Target, a protein-N(Pi)-phosphohistidine--sugar phosphotransferase from Bacillota (possibly a single domain of it): MAKRVRIIVACGSGVATSTLASQDVISVAEEYGVDYTLNKCSMVQLPSMSQTADLVLTTNNYKGDLDTPHMSVMGFVTGIGKDKLRQTLGDKLVEIANS

Starting design, a 94-residue minibinder: SSLKEKALEVLEKIMPRVGDPELAEKYYKKAEKIFEKAENDPSAFIEAIKLLAEFLKEVPEKYIDEEMFELIDEFLDLIDEMAYEVLLRLLENN

The two are predicted to dock like this:
């Protein structure tokens, strides 16, 4: 009985990069059969909004400290290492959904 | 200097790293044209991000070091700031 994964996609000023990255995040969740919600936020909102999320995905090189699991998805924006990023994200989503 | 000038300066640091000055110049000129359109059309900032992604396909991943990664991060942050500013201006005019 896998749970719905609450995903936040966060970026600096919050428009172009999060929009592009969210397309790939959704694609990965659907490919791996993971039920999800997705919300976007800015880095300013992230400390508050991360408390309601199961996974935080950043489109930049976020170096902050969060209790919520987080990883960079800059590779979806740049195309660098995209195949490995899809696999890493998919495995993480399945892990969270079955936790 | 303006956000556009800062973004172009970062591109000047990114694009020569493939060691092909004709390729670097080609992509830089495309970026300049995109940024001119973007002053009145925030969808052009998506074109700028896609242009960077196309350029990076010309760069083997082994040459994407920590310095290059930080330059890419800086460029993307500048693009997001410009897109946000243009979007706010357009919303205020509605």
């Amino acid at each position: 009985m896998a749970k719905r994964v609450r995903i936040i996609v966060a970026c600096g000023s919050g428009v172009a990069t999060s929009t592009l990255a969210s397309q790939d995040v959704i694609s990965v969740a659907e490919e791996y059969g993971v039920d999800y919600t997705l919300n976007k936020c800015s880095m300013v909102q992230l400390p508050s909004m991360s408390q309601t999320a199961d996974l935080v995905l950043t489109t930049n090189n976020y170096k902050g400290d969060l209790d919520t699991p987080h990883m960079s998805v800059m590779g979806f924006v740049t195309g660098i290492g995209k195949d490995k990023l899809r696999q890493t994200l998919g495995d993480k989503l399945v892990e969270i959904a079955n936790s | 200097s303006s956000l556009k000038e800062k973004a172009l300066e970062v591109l000047e640091k990114i694009m020569p790293r493939v060691g092909d000055p004709e390729l670097a110049e080609k992509y830089y000129k495309k970026a300049e044209k995109i940024f001119e359109k973007a002053e009145n059309d925030p969808s052009a900032f998506i074109e700028a991000i896609k242009l960077l992604a196309e350029f990076l396909k010309e760069v083997p991943e082994k040459y994407i070091d920590e310095e290059m990664f930080e330059l890419i991060d800086e460029f993307l942050d500048l693009i997001d700031e410009m897109a946000y500013e243009v979007l706010l201006r357009l919303l205020e005019n509605n």

The site on the target includes a loop and helix running from Cys11 to Leu20, a polar loop around Asn60 and Asn61, and a largely hydrophobic patch formed by Met74, Val77, Thr78 and Ile80. The binder approaches it with helices 3 and 4 and the loop between them. On helix 3, Ile46 and Ile49 meet the target's Leu20, while Ala53 and Leu56 meet its Thr78. On helix 4, Leu76 lies against the target's Thr17, Met74 and Val77, and Asp80 hydrogen-bonds to its Thr17 and to the backbone of its Ala16 and Thr17.

All structures and outcomes here reflect how a predictive model sees the interface, and none is an experimental measurement. Each round makes replacements in the binder and compares the variant with the current lead, initially the starting design.

## Round 1: positions 83 and 84

Ala83Lys/Tyr84Phe gives a large predicted loss. In the current lead, Tyr84 rests on the target's Ser13 and Ala83 has no consistent partner. The variant cannot be placed on the target with confidence, so its contacts cannot tell us whether the added charge or the missing hydroxyl is responsible.

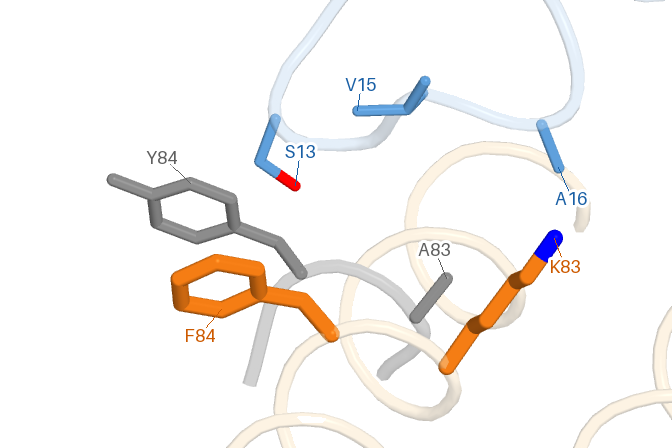
Ala83Lys/Tyr84Phe beside target Ser13, Val15 and Ala16, with old side chains in gray, new ones in orange and target residues in blue. These views use one predicted model apiece and draw its polar contacts as dashes; only those that persist from model to model count as bonds in the text.

## Round 2: positions 61 and 72

Glu61Val/Ile72Phe brings a large predicted loss, again with no reliable binding mode. The binder's Glu61 makes no regular target contact, while its Ile72 grazes the target's Thr78 and Ile80. A rigid ring may be too bulky there, although an effect of valine on the binder's loop cannot be excluded.

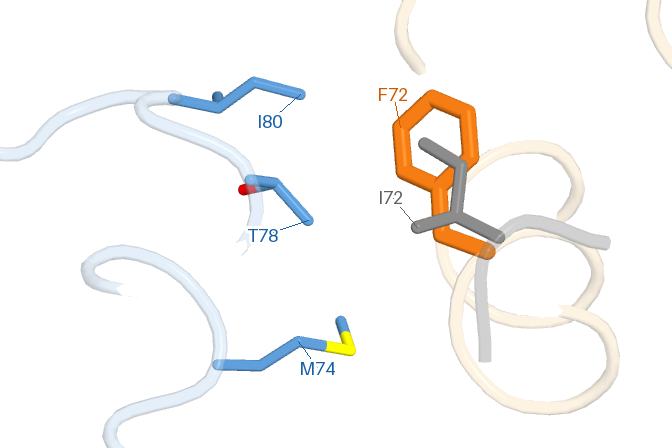
Ile72Phe near target Met74, Thr78 and Ile80.

## Round 3: positions 50, 73, 80 and 83

With Lys50Arg/Asp73Trp/Asp80Ile/Ala83Lys, the predicted loss is large, and the complex is too uncertain to read. In the current lead, Asp73 hydrogen-bonds to the backbone of the target's Asn61, and Asp80 to that of its Ala16 and Thr17. Tryptophan adds considerable bulk and isoleucine has no hydrogen-bonding side chain, so either could disrupt binding. Ala83Lys, shared with round 1, is also suspect.

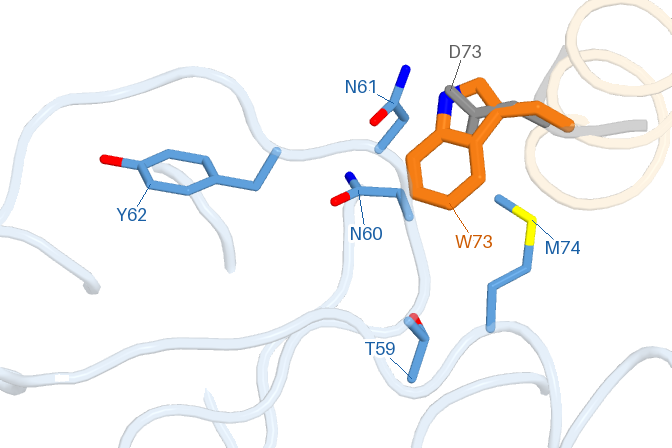
Asp73Trp, laid onto the earlier design's pose, beside target Asn60, Asn61 and Met74.

## Round 4: positions 45 and 73

Phe45Ala/Asp73Ser yields a predicted gain and becomes the current lead. Ser73 keeps aspartate's hydrogen bond to the backbone of the target's Asn61. Around it, the binder's Asp77 gains a hydrogen bond to target Asn60, and its Ile72 settles against target Met74. A small, uncharged residue may let helix 4 seat better. Ala45 only brushes the target's Ala16, but removing the ring could also contribute.

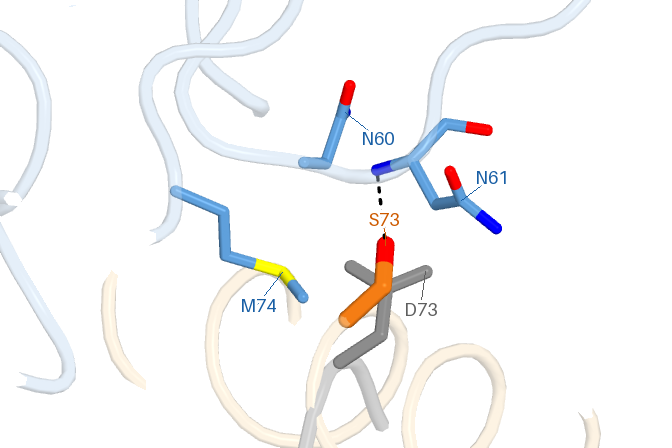
Asp73Ser with target Asn60, Asn61 and Met74.

## Round 5: positions 13, 73, 84 and 92

Lys13Arg/Ser73Asp/Tyr84Glu/Glu92Leu produces a predicted loss. With aspartate back at 73, the binder's Asp77 loses its hold on target Asn60, consistent with the reading of round 4. However, Glu84 also gives up tyrosine's packing on the target's Ser13 and Val15, touching its Gly14 instead, so the cost may be shared. Binder positions 13 and 92 stay outside the interface.

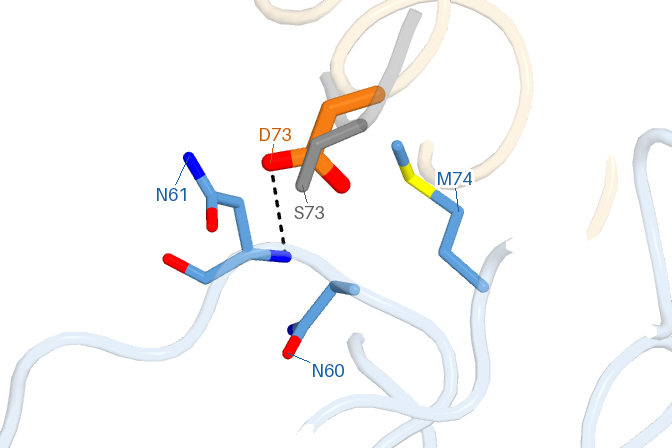
Ser73Asp with target Asn60, Asn61 and Met74.

## Round 6: positions 64 and 69

A predicted gain follows Ile64Phe/Phe69Met, and both replacements are carried forward. The partners are unchanged: binder residue 64 contacts the target's Ile80, and residue 69 its Met74 and Ile80. A ring in the loop and a flexible methionine on the helix may fit this hydrophobic patch more closely, though the contacts alone do not show why.

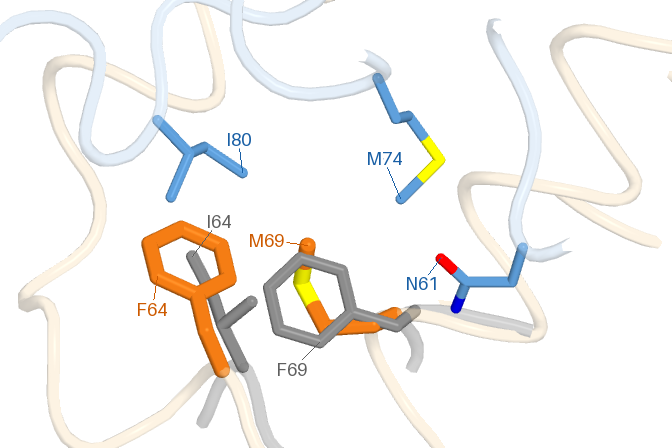
Ile64Phe/Phe69Met near target Asn61, Met74 and Ile80.

## Round 7: positions 73 and 87

Ser73Thr/Leu87Phe results in a large predicted loss. Thr73 still bonds to the backbone of the target's Asn61 but no longer packs on Asn61 or Met74. The binder's Asp77 leaves target Asn60, and a new salt bridge from binder Glu66 to target Lys63 does not compensate. Since residue 87 has no regular target contact in either form, threonine's extra methyl group is the likelier cause, suggesting very little room at 73.

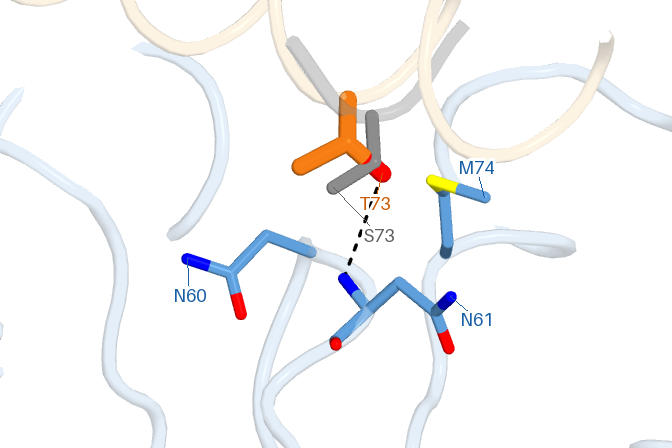
Ser73Thr with target Asn60, Asn61 and Met74.

## Round 8: positions 64, 70, 76 and 87

For Phe64Lys/Glu70Gln/Leu76Ile/Leu87Gln, the outcome is a predicted loss. Ile76 retains leucine's target partners, Thr17, Met74 and Val77, but the binder's Ile72 slips off target Met74. Branching closer to the backbone may alter how the helix sits. Lys64 also brings a charge to the target's hydrophobic Ile80, while both glutamines make only marginal contact. No single cause can be isolated.

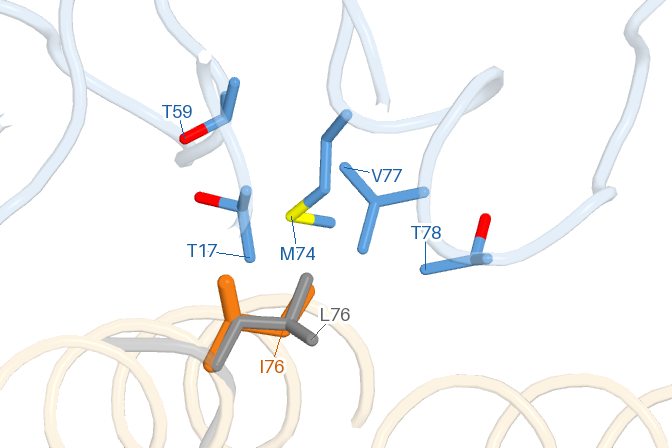
Leu76Ile among target Thr17, Met74, Val77 and Thr78.

## Round 9: positions 50 and 77

Lys50Arg/Asp77Glu leaves predicted binding essentially unchanged, and the current lead is kept. Glu77 preserves the hydrogen bond to the target's Asn60, so either length of acid appears to serve. Arg50, like lysine, has no steady partner. The binder's Asp80 trades bonds to target Ser13 and Gly14 for one to Thr17, with no evident net cost.

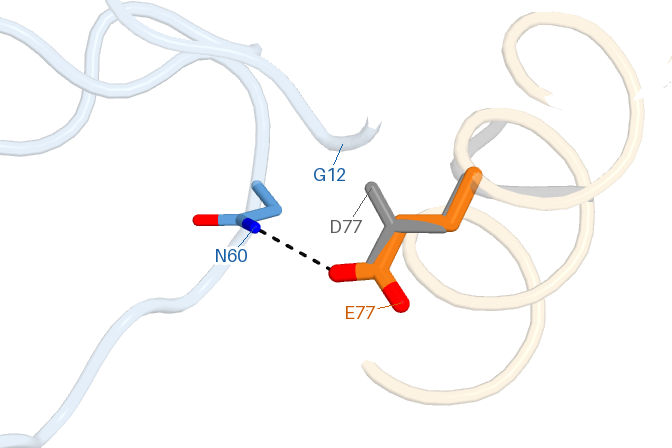
Asp77Glu near target Gly12 and Asn60.

## Round 10: positions 8, 44, 52 and 70

Leu8Gln/Ala44Gly/Leu52Phe/Glu70Asp gives a predicted gain, and all four replacements enter the current lead. Whereas Glu70 merely skims the target's Asn61, Asp70 hydrogen-bonds to it and forms a salt bridge with target Lys63. The binder's Glu66 pairs with that lysine too. Charge complementarity is a plausible explanation, but the other three replacements could act through the binder's fold without touching the target.

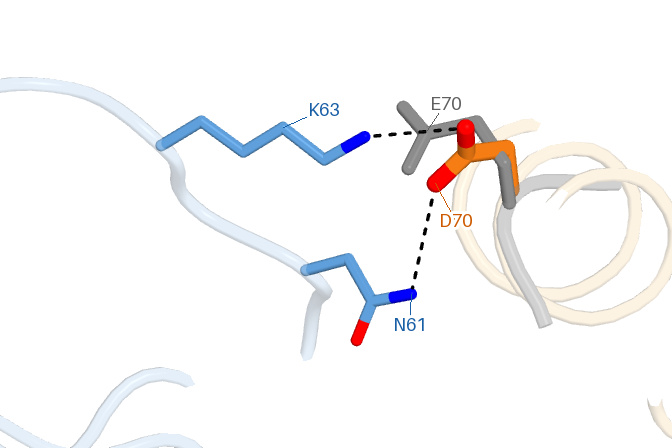
Glu70Asp with target Asn61 and Lys63.

## Round 11: positions 64 and 72

Phe64Tyr/Ile72Met leads to a predicted loss. Tyr64 remains on the target's Ile80, but Met72 shifts from target Met74 to Ile80, and the binder's Met69 loses its contact there. The longer side chain at 72 may displace its neighbor, or tyrosine's hydroxyl may suit this nonpolar surface poorly.

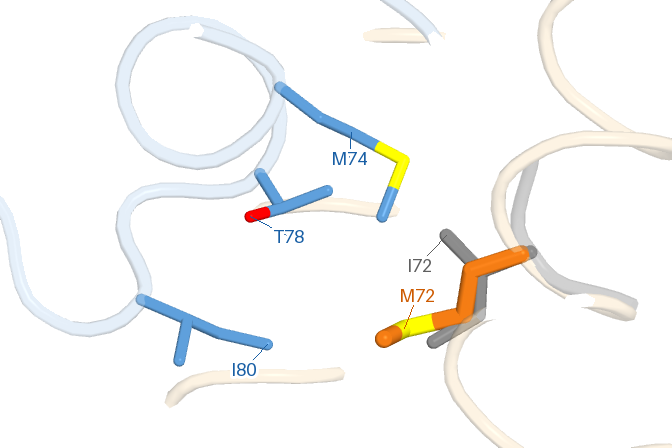
Ile72Met near target Met74, Thr78 and Ile80.

## Round 12: positions 50, 69, 72 and 73

The predicted loss from Lys50Met/Met69Val/Ile72Trp/Ser73Trp is large, and no dependable pose emerges. In the current lead, Met69, Ile72 and Ser73 all meet the target's Met74. Two adjacent tryptophans probably overfill this space, in line with rounds 2 and 3, while valine shortens the reach of residue 69.

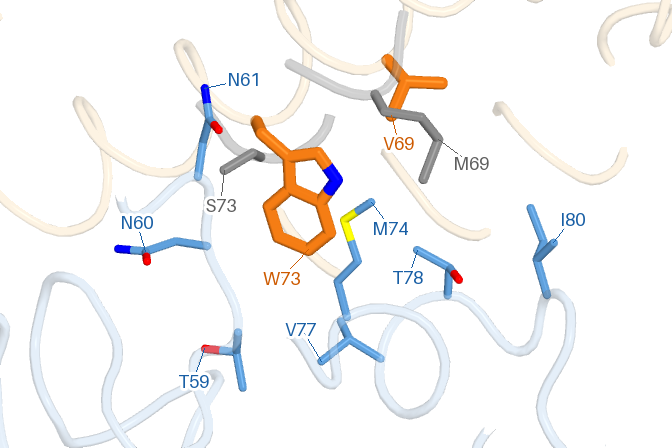
Ser73Trp/Met69Val near target Asn60, Asn61, Met74 and Ile80.

## Round 13: positions 6 and 34

Lys6Arg/Ile34Leu makes no appreciable predicted difference and is not retained. These conservative replacements lie on binder helices 1 and 2, and neither position engages the target before or after.

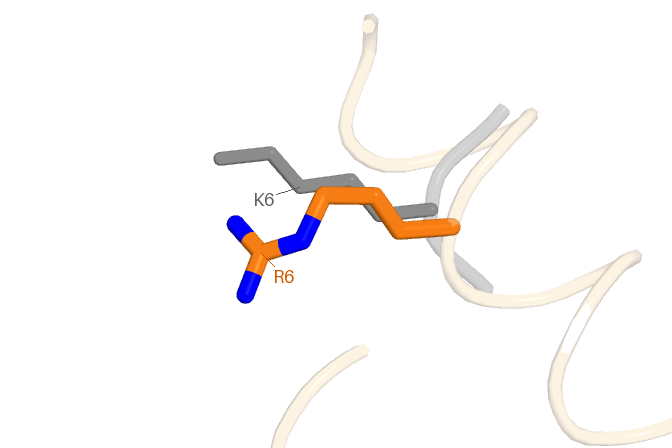
Lys6Arg, with no target residue close enough to draw.

## Round 14: positions 9 and 79

After Glu9Arg/Ile79Val, predicted binding is about level, so the current lead stands. The charge reversal on helix 1 is remote from the target. Residue 79 belongs to helix 4 but has no persistent target contact, which may explain why trimming it is tolerated.

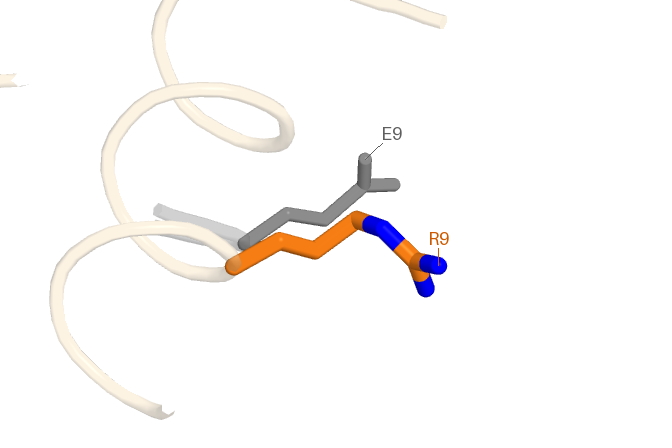
Glu9Arg, with no target residue within drawing range.

## Round 15: positions 16, 21, 24 and 48

Pro16Ala/Pro21Glu/Ala24Ser/Ala48Leu delivers a predicted gain and becomes the current lead. None of these binder positions holds a contact with the target, so the interface does not explain the result. Removing prolines from helices 1 and 2, or enlarging residue 48 on helix 3, might steady the binder's fold.

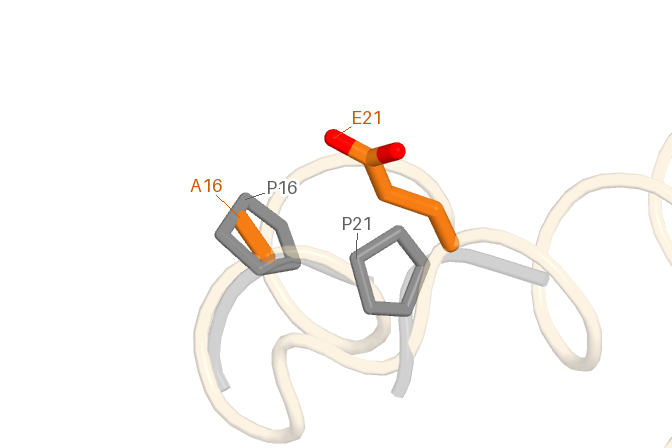
Pro16Ala/Pro21Glu, with no target residue near enough to show.

## Round 16: positions 64 and 84

Phe64Pro/Tyr84Arg incurs a predicted loss. Pro64 and the binder's Met69 both lose contact with the target's Ile80, although binder Tyr63 moves onto it. Arg84 gains a hydrogen bond to the backbone of target Ser13 but gives up tyrosine's contact with Val15. Hydrophobic packing is reduced at both ends of the interface, which may outweigh the new bond.

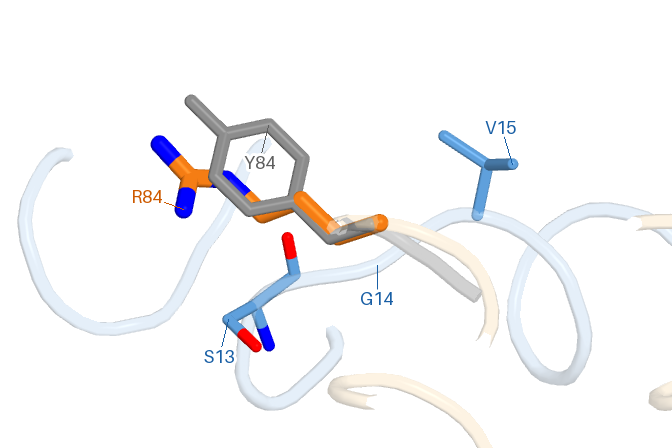
Tyr84Arg beside target Ser13, Gly14 and Val15.

## Round 17: positions 73 and 76

Ser73Tyr/Leu76Phe causes a large predicted loss. Tyr73 hydrogen-bonds to the target's Ser72 instead of its Asn61 backbone, and Phe76 extends to target Thr78. Meanwhile, the binder's Met69 and Ile72 lose target Met74, and its Asp70 loses the salt bridge to target Lys63. The rings appear to make their own contacts by prying their neighbors away.

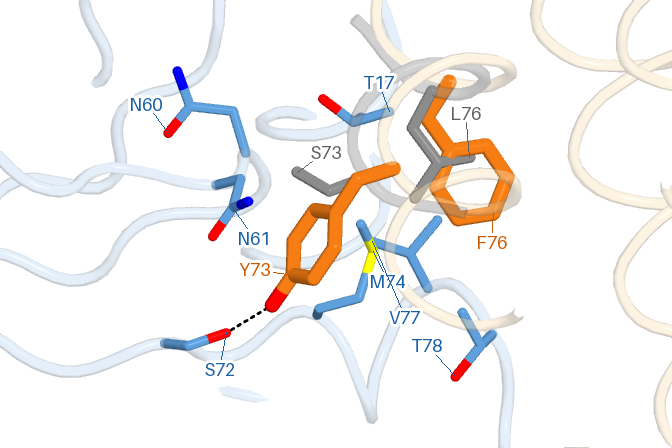
Ser73Tyr/Leu76Phe among target Thr17, Asn61, Ser72, Met74 and Val77.

## Round 18: positions 49 and 81

From Ile49Glu/Glu81Asp comes a large predicted loss. Ile49 packs on the target's Ala16 and Leu20, whereas Glu49 lies against its Thr17 and Leu20. Burying a carboxylate beside leucine probably costs more than Asp81 recovers through a new hydrogen bond to target Ser13.

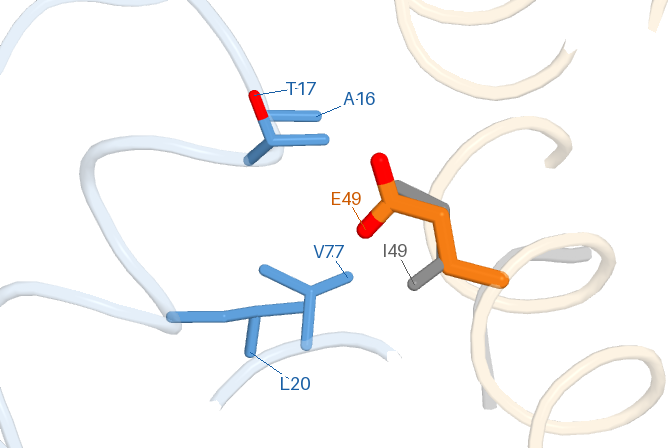
Ile49Glu near target Ala16, Thr17, Leu20 and Val77.

## Round 19: positions 46 and 70

Ile46Phe/Asp70Glu is predicted to be roughly neutral and is not adopted. Phe46 keeps the target's Ala16 and Leu20 and also reaches its Thr19. Glu70 retains the salt bridge to target Lys63 but drops the hydrogen bond to Asn61. The two effects may cancel, or both may be minor, which cautions against crediting Asp70 alone for round 10.

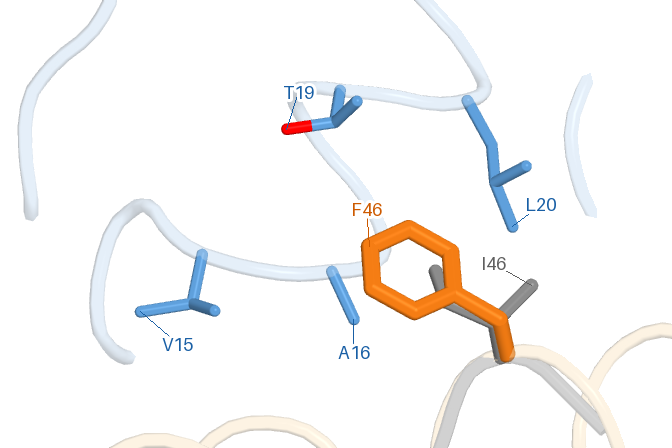
Ile46Phe near target Val15, Ala16, Thr19 and Leu20.

## The resulting design

The best design overall is the lead from round 15: SSLKEKAQEVLEKIMARVGDEELSEKYYKKAEKIFEKAENDPSGAIELIKLFAEFLKEVPEKYFDEEMMDLISEFLDLIDEMAYEVLLRLLENN

It combines the replacements of rounds 4, 6, 10 and 15, giving a large predicted gain over the start and a confidently modelled interface.

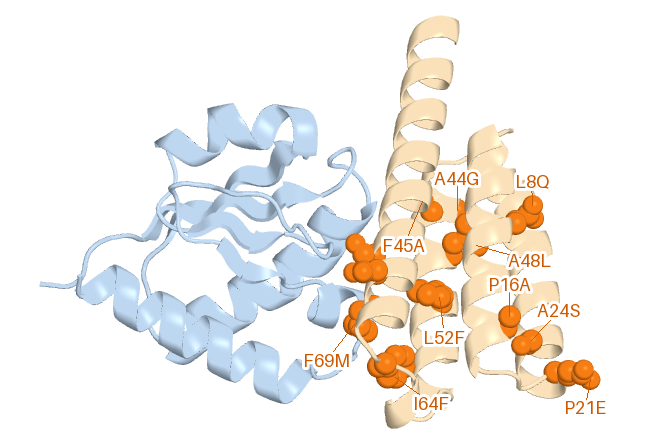
The whole final complex, with the target in pale blue, the binder in pale orange and side chains that differ from the start as orange spheres.

## What this target wants from a binder

Because every round combines replacements, the preferences at individual positions are inferences. The predictions favor well-fitted hydrophobic side chains over the target's nonpolar surfaces. The binder's Phe64 and Met69 cover target Ile80, its Met69, Ile72 and Leu76 surround target Met74, and its Ala53 and Leu56 meet target Thr78. Against the target's Ala16 and Leu20, binder position 49 favors isoleucine over an acid, while 46 appears to accept isoleucine or phenylalanine. At the far end, binder Ala83 and Tyr84 cover target Val15, with the tyrosine also on Ser13.

The favored polar contacts come from helix 4. A small serine at 73 bonds to the backbone of target Asn61, an acid at 77 reaches target Asn60, and acids at 66 and 70 pair with target Lys63. The binder's Asp80 accepts hydrogen bonds from the target's Ala16 and Thr17, where backbone NH groups suit a carboxylate.

The predictions argue against anything larger than serine at binder position 73, aromatic rings at 72 or 76, and charge at 49 or 83. Variants that put lysine, tyrosine or proline at 64, or replace Tyr84 or Asp80, also fare worse. Overall, they favor side chains that make their own contacts while leaving those of their neighbors intact.